User: This site poses a mixed problem. The target offers greasy side chains from its helices, but right beside them lie charged residues of both signs and a loop with exposed backbone. A binder has to bury oily surface without stranding charge. The target is a GntR-family transcriptional regulator from Oscillospiraceae, possibly one domain of it, and the binder is a nanobody. Here are the sequences.

Target: MINIDLTGRVPIYEQICNGFAELIGNGALQENDKLPGARTLAKELGLNPNTVAKAYSRLEHDGIIYSVAGKGCFVAKQKGHIERKLFEDFDAAASAALRAGVTVVELKDRLDALQKEDNK
Starting nanobody: EVQLVESGGGLVEAGGSLRLSCVASGLTLGNRAMAWFRQVPGQEREFVSHIRWSNGHTYYADSVKGRFTISRDNAKNAMYLQMNELKPDDTAVYYCAAPRERTTSPLFISQYGFWGQGTQVTVSS

How does the starting design sit on the target?

Advisor: Numbering runs sequentially along each chain. Everything here, poses and rankings alike, is computed: the structures are predicted and their interfaces scored, with nothing measured. In the starting model, the binder's CDR2 works the target's loop: R52 pairs with D33 and Y59 packs on L23 and A28. CDR3 does the rest. Its F108 sits among the target's I2, F20, P36, L41 and E44, while E101 forms a salt bridge with K34. Each round changes the working design, and a swap is carried forward only if it ranks better.

User: Start with a double swap in CDR3, S105L plus L107W. What do the old residues touch?

Advisor: S105 shares a backbone-to-backbone hydrogen bond with the target's K34, and L107 packs on L23, A28 and L29. The pair ranks worse, so both residues stay. The variant's predicted pose is too uncertain to read contacts from. One inference is that two larger hydrophobic side chains are hard to fit here together, but the round can't say which one matters more.

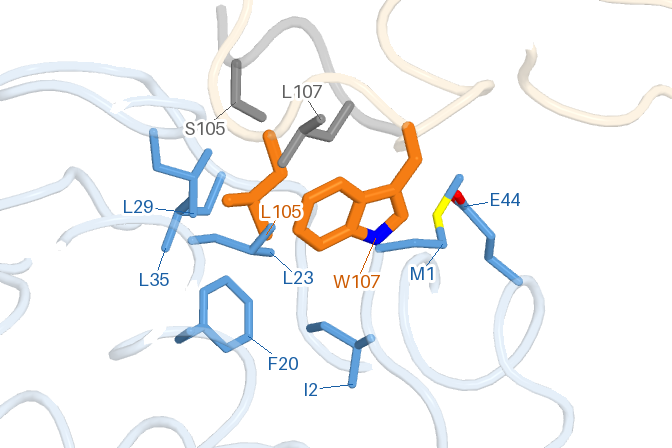
S105L and L107W laid onto the earlier design's pose, with old side chains in gray, new ones in orange and target residues including M1, L23 and L29 in blue. Only one of the repeated predictions is pictured each time, with dashes for its possible hydrogen bonds; only those that persist from model to model count as bonds in the text.

User: Next is CDR2. Y59 hydrogen-bonds to the backbone of the target's M1 and packs on L23 and A28. What does Y59G do?

Advisor: It ranks about level with the working design, which keeps Y59. G59 has no lasting contact of its own, while the binder's H57 gains a hydrogen bond to the backbone of G27. That new bond may offset part of what the tyrosine gave, which would suggest that Y59 contributes less than its contacts imply.

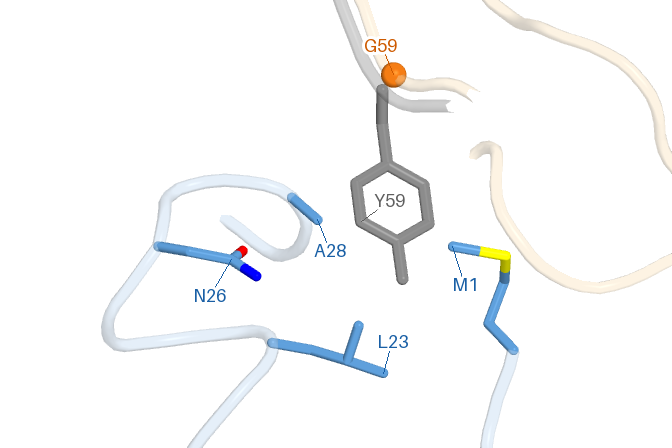
Y59G in close-up, with the target's M1, L23, N26 and A28.

User: And S110G, near the end of CDR3? S110 hydrogen-bonds to the target's E44.

Advisor: The calculation disfavors it, and S110 remains. The model doesn't settle on a dependable pose, so the new contacts can't be read. Glycine has no side chain to offer E44 and also makes the loop more flexible; either could plausibly contribute.

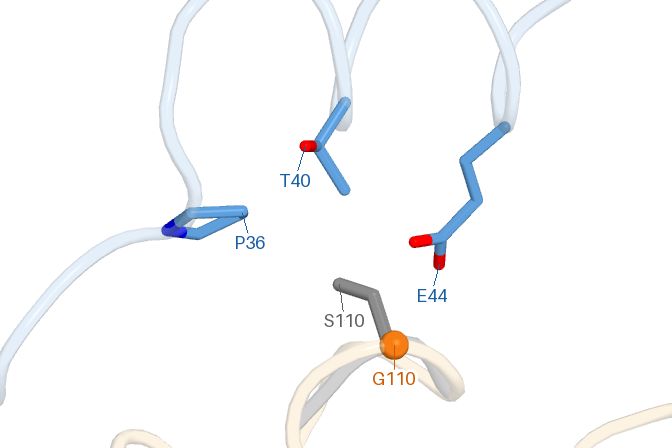
S110G laid onto the earlier design's pose, near the target's P36, T40 and E44.

User: Back to position 105, now with S105D alone. The serine there has only its backbone bond to K34, and the target's D33 is close by.

Advisor: Predicted binding is far stronger, and D105 joins the working design. The contacts don't explain that well: D105 lies near D33, which has the same charge. Elsewhere, R52 gains a hydrogen bond to Q30, Y59 reaches N26 and F108 reaches L29, while T103 loses its backbone bond to K34 and F108 and I109 lose their contacts with E44. The nearby positive charge of K34 may make an acid tolerable here, but that is only an inference.

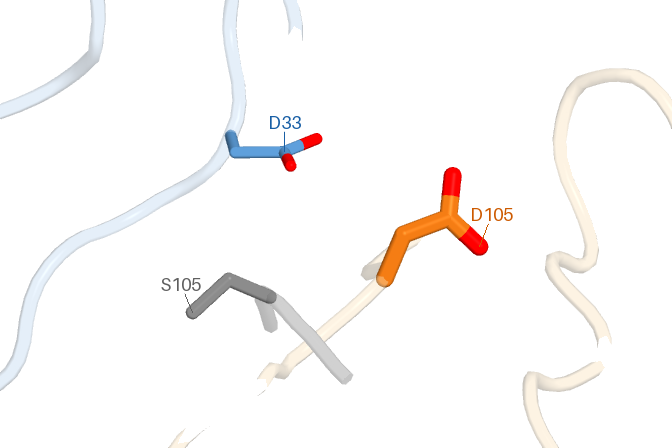
S105D in close-up, the old binder laid onto the new pose, with the target's D33.

User: With D105 in place, L107 packs on the target's M1, L23, A28 and L29. What about L107V?

Advisor: It ranks far worse, so the leucine stays. V107 still packs on M1 and L29 but no longer on L23 or A28. Valine is shorter, and in this setting it probably fills the greasy patch less completely.

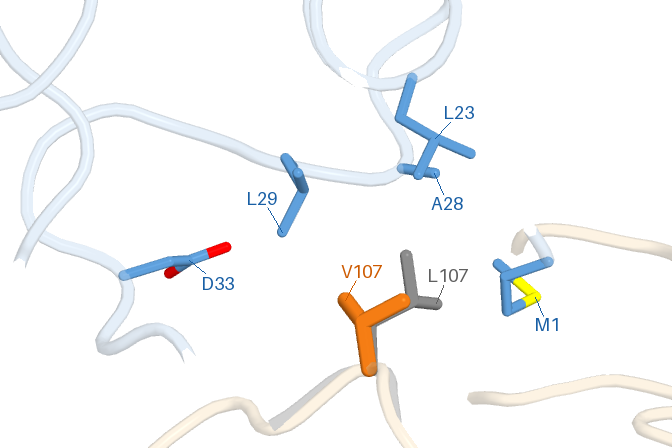
L107V in close-up, with the target's M1, L23, A28, L29 and D33.

User: Now N55G in CDR2, where N55 hydrogen-bonds to the target's Q30.

Advisor: This one is predicted to weaken binding, and N55 is kept. G55 makes no lasting contact, R52 loses its hydrogen bond to Q30, and Y59 no longer packs on N26. The simplest reading is that removing a polar side chain gives up the bond to Q30, and its neighbors' contacts weaken too.

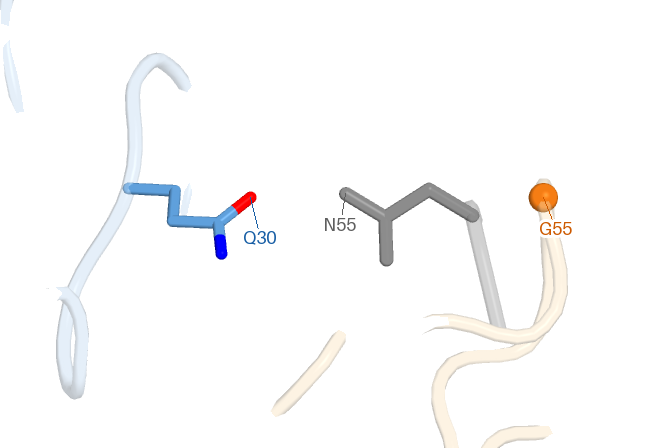
N55G in close-up, with the target's Q30.

User: What of T103Q? In the working design, T103 has no steady contact with the target.

Advisor: The round brings a predicted gain, and Q103 is carried forward. Q103 shows no steady contact either, so the interface offers no direct explanation. Any effect on the shape of the loop would be a guess.

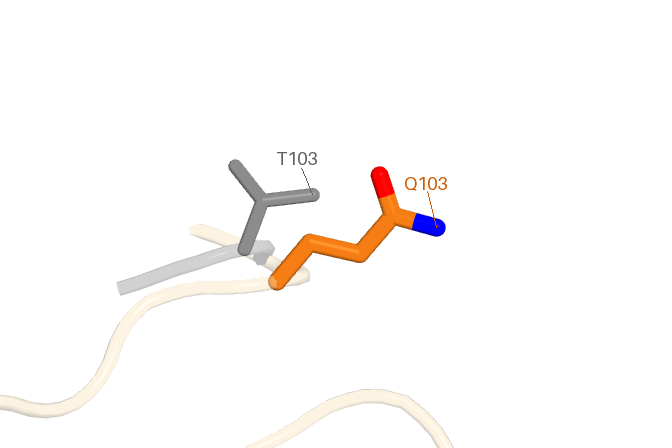
T103Q in close-up, with no target residue near enough to be drawn.

User: P99 is also in CDR3 and also lacks a steady target contact. How does P99L fare?

Advisor: The ranking drops a long way, and P99 stays. The predicted pose is too unsure to give contacts. Proline restrains the backbone, so replacing it may let the loop shift even though the residue itself doesn't touch the target.

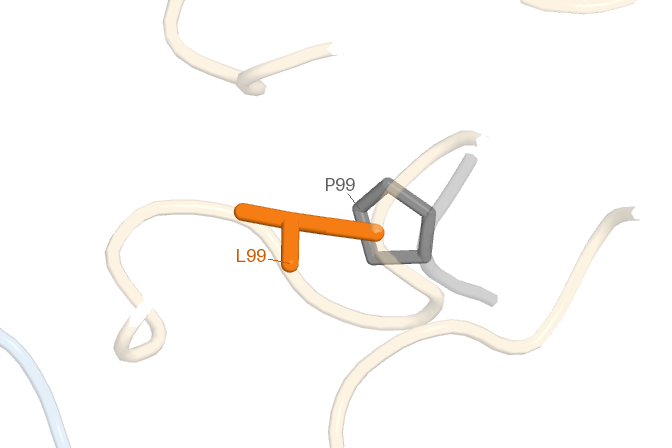
P99L in close-up, with no target residue near enough to be drawn.

User: Then take P99L and L107V together. P99 still touches nothing steadily, and L107 packs on M1, L23, A28 and L29.

Advisor: Together they rank better, and both enter the working design, although each ranked far worse when tried alone. L99 still makes no steady contact, but V107 now packs on L23, A28 and L29. The binder's R52 gains a hydrogen bond to the backbone of A28, H57 packs on G27, and E101 regains its salt bridge with K34. In exchange, N55 loses its bond to Q30 and F108 its contact with M1, while the like-charge closeness of D105 and D33 eases. The likely reading is that the loop settles differently with both changes present, so the gain belongs to the pair.

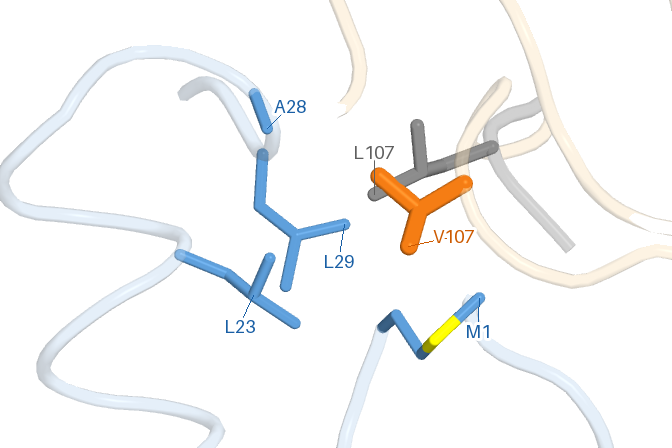
L107V in close-up, with the target's M1, L23, A28 and L29.

User: Consider F108W in this new setting. F108 packs on the target's I2, F20, P36, L41 and E44.

Advisor: It ranks worse, and the phenylalanine stays. W108 keeps all those contacts and adds L23, so a contact list alone would miss the drop. Tryptophan is bulkier, and perhaps the pocket accommodates it at some cost.

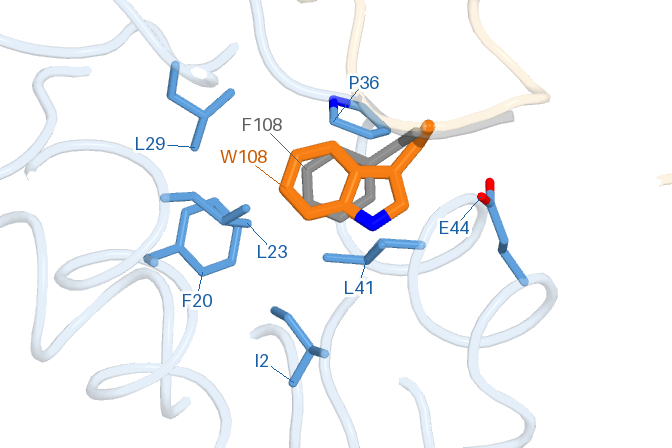
F108W in close-up, with target residues including F20, L23, P36 and L41.

User: Another double: Y59L with D105T. Y59 now packs on N26 and A28. D105 packs on L29, D33 and L35, and shares a backbone bond with K34.

Advisor: The calculation disfavors the pair, and neither is kept. T105 preserves every contact listed for D105. L59 packs on M1 and A28 rather than N26 and A28, N55 regains its hydrogen bond to Q30, and Q111 loses its bond to the backbone of K34. Threonine lacks aspartate's charge and leucine lacks tyrosine's hydroxyl; the round doesn't separate the two effects.

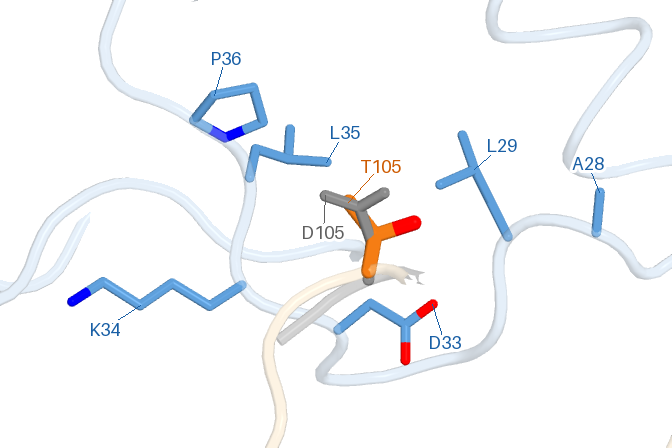
D105T in close-up, with target residues including L29, D33, K34 and L35.

User: What if F108, with its same five target neighbors, becomes threonine: F108T?

Advisor: Predicted binding is much weaker, and F108 remains. T108 packs only on P36. The framework residue F37 picks up M1, but E101 loses its salt bridge with K34 and D105 its packing on D33. A small, partly polar side chain likely leaves much of the greasy pocket unfilled.

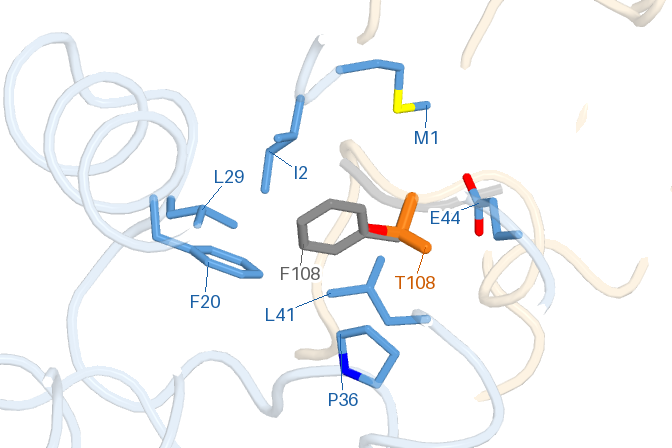
F108T in close-up, with target residues including I2, F20, P36 and L41.

User: Now D105I by itself, at the spot beside L29, D33, K34 and L35.

Advisor: A large predicted loss follows, so D105 is retained. No reliable pose emerges from which to read the isoleucine's contacts. Although L29 and L35 are greasy, D33 and K34 are charged, and an oily side chain may suit that mixed surroundings poorly.

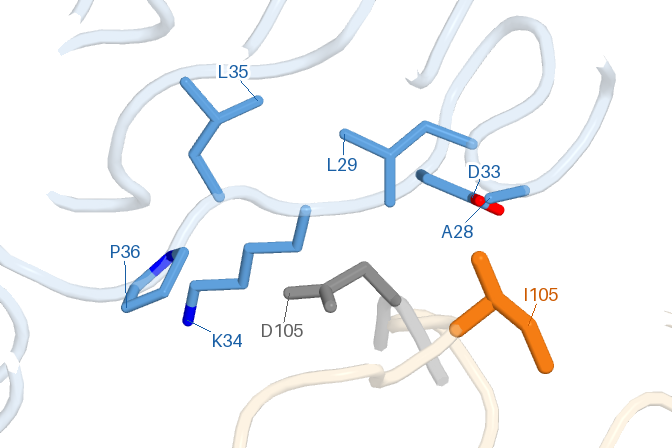
D105I in close-up, with target residues including L29, D33, K34 and L35.

User: E101N and S110A come together next. E101 holds a salt bridge with K34; S110 hydrogen-bonds to E44 through both its side chain and its backbone.

Advisor: The double swap ranks worse and is not carried forward. N101 has no steady contact, A110 keeps only the backbone bond to E44, and Q111 stops packing on P36. Asparagine is neutral, so it can't replace the salt bridge, and alanine has no hydroxyl. Either loss could matter, and the share of each is unknown.

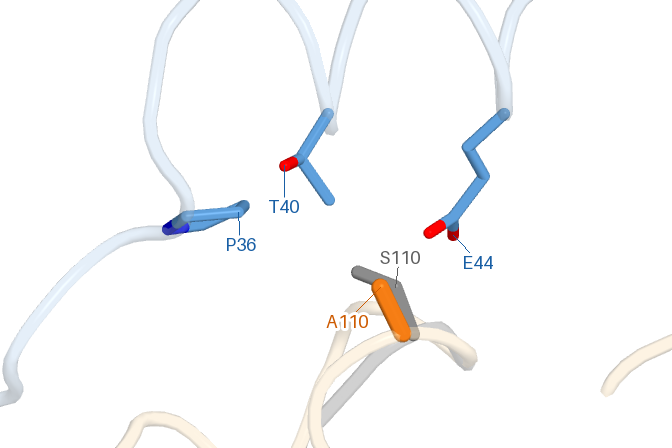
S110A in close-up, with the target's P36, T40 and E44.

User: Since E44 borders the pocket around F108, what does a positive charge do there, as in F108R?

Advisor: It ranks far below the working design, which keeps F108. The model gives no trustworthy pose for R108. Despite the acid nearby, arginine would have to place a charge among I2, F20, P36 and L41, and that probably costs more than E44 can repay.

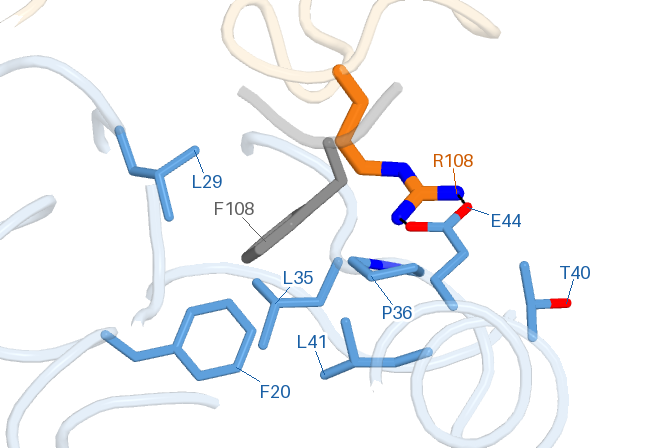
F108R in close-up, with target residues including F20, P36, L41 and E44.

User: How about Y59L with V107M? Y59 packs on N26 and A28, and V107 on L23, A28 and L29.

Advisor: The pair is strongly disfavored by the calculation, and both old residues stay. Neither new side chain can be placed with confidence. Methionine is longer and more flexible than valine, which may disturb the packing, but the blame can't be divided between the two swaps.

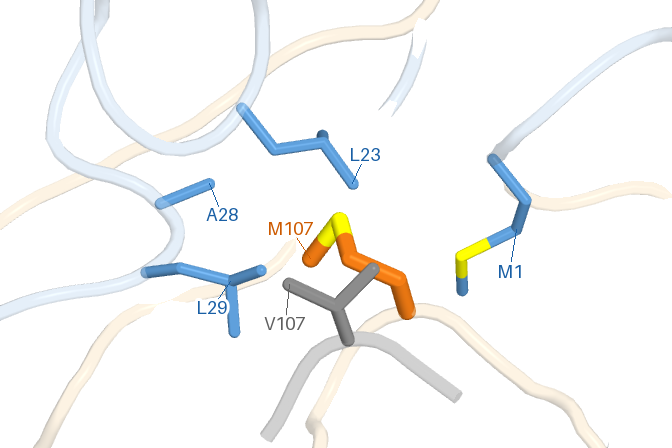
V107M in close-up, with the target's M1, L23, A28 and L29.

User: F108L keeps the side chain greasy but removes the ring. Is that enough for the pocket of I2, F20, P36, L41 and E44?

Advisor: Not by these predictions: it ranks far worse, and F108 holds its place. The pose is again too uncertain for a contact list. Leucine is hydrophobic but smaller and not aromatic, so the pocket seems to need the ring, or at least its bulk.

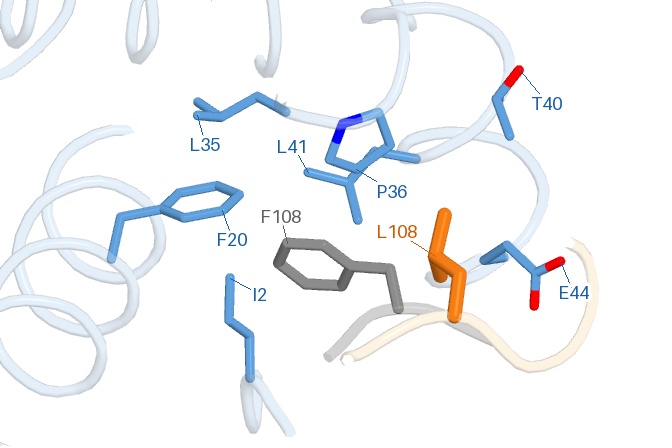
F108L in close-up, with target residues including I2, F20, P36 and L41.

User: And T104S, where T104 packs on the target's K34?

Advisor: There is essentially no change in rank, and T104 stays. S104 makes only a slight contact with K34. Serine lacks threonine's methyl group, which may explain the thinner packing, but little seems to depend on it.

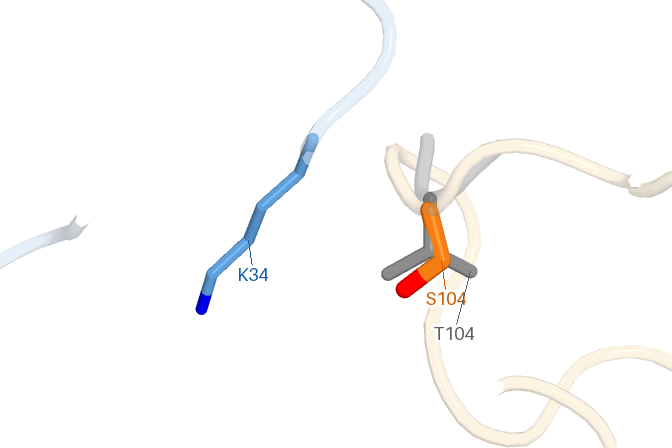
T104S in close-up, with the target's K34.

User: Which design stands as the overall best?

Advisor: It is the working design carrying P99L, T103Q, S105D and L107V, and it ranks far better than the start. The predicted interface is confident.

Final nanobody: EVQLVESGGGLVEAGGSLRLSCVASGLTLGNRAMAWFRQVPGQEREFVSHIRWSNGHTYYADSVKGRFTISRDNAKNAMYLQMNELKPDDTAVYYCAALRERQTDPVFISQYGFWGQGTQVTVSS

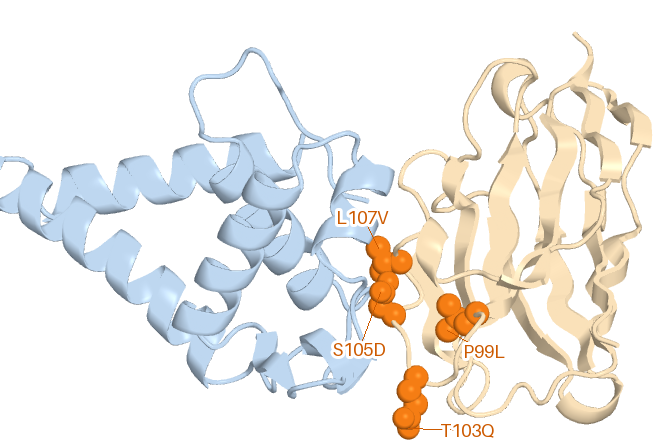
The whole final complex, with the target in pale blue, the binder in pale orange and the side chains that differ from the start as orange spheres.

User: So what does this target want from a binder?

Advisor: Above all, the predictions favor phenylalanine at binder position 108, packed among the target's I2, F20, P36, L41 and E44. Tryptophan ranks worse there, and leucine, threonine and arginine far worse, so avoid losing the ring, adding charge or overfilling the pocket.

At 105, beside D33 and K34, aspartate is favored over serine by a wide margin, and isoleucine is a large step down. Leucine and threonine also sit in losing pairs, though those rounds don't isolate them. Keep this position acidic, and avoid greasy replacements.

Position 107 needs a hydrophobic side chain against L23, A28 and L29, but its best size depends on the loop. Valine is favored only together with L99; with P99, leucine is better. Tryptophan and methionine appear only in losing pairs, so the case against them is weaker. Test 99 and 107 together.

At 110, a serine that can hydrogen-bond to E44 is favored over glycine; alanine also loses, but only alongside E101N. That same pair leaves E101's salt bridge with K34 worth keeping, without proving its share. In CDR2, R52 pairs with D33 and bonds to the backbone of A28, though no round tests it directly. A polar N55 is favored over glycine in the setting where it was tried, while Y59 tolerates glycine in the starting design and its leucine swaps come only in losing pairs.

Finally, Q103 is favored without a clear contact to explain it, and T104 can become serine at little predicted cost. The broad lesson is to fill the greasy pocket with one well-sized ring, match the polar and charged rim around it, and judge loop changes in combination as well as alone.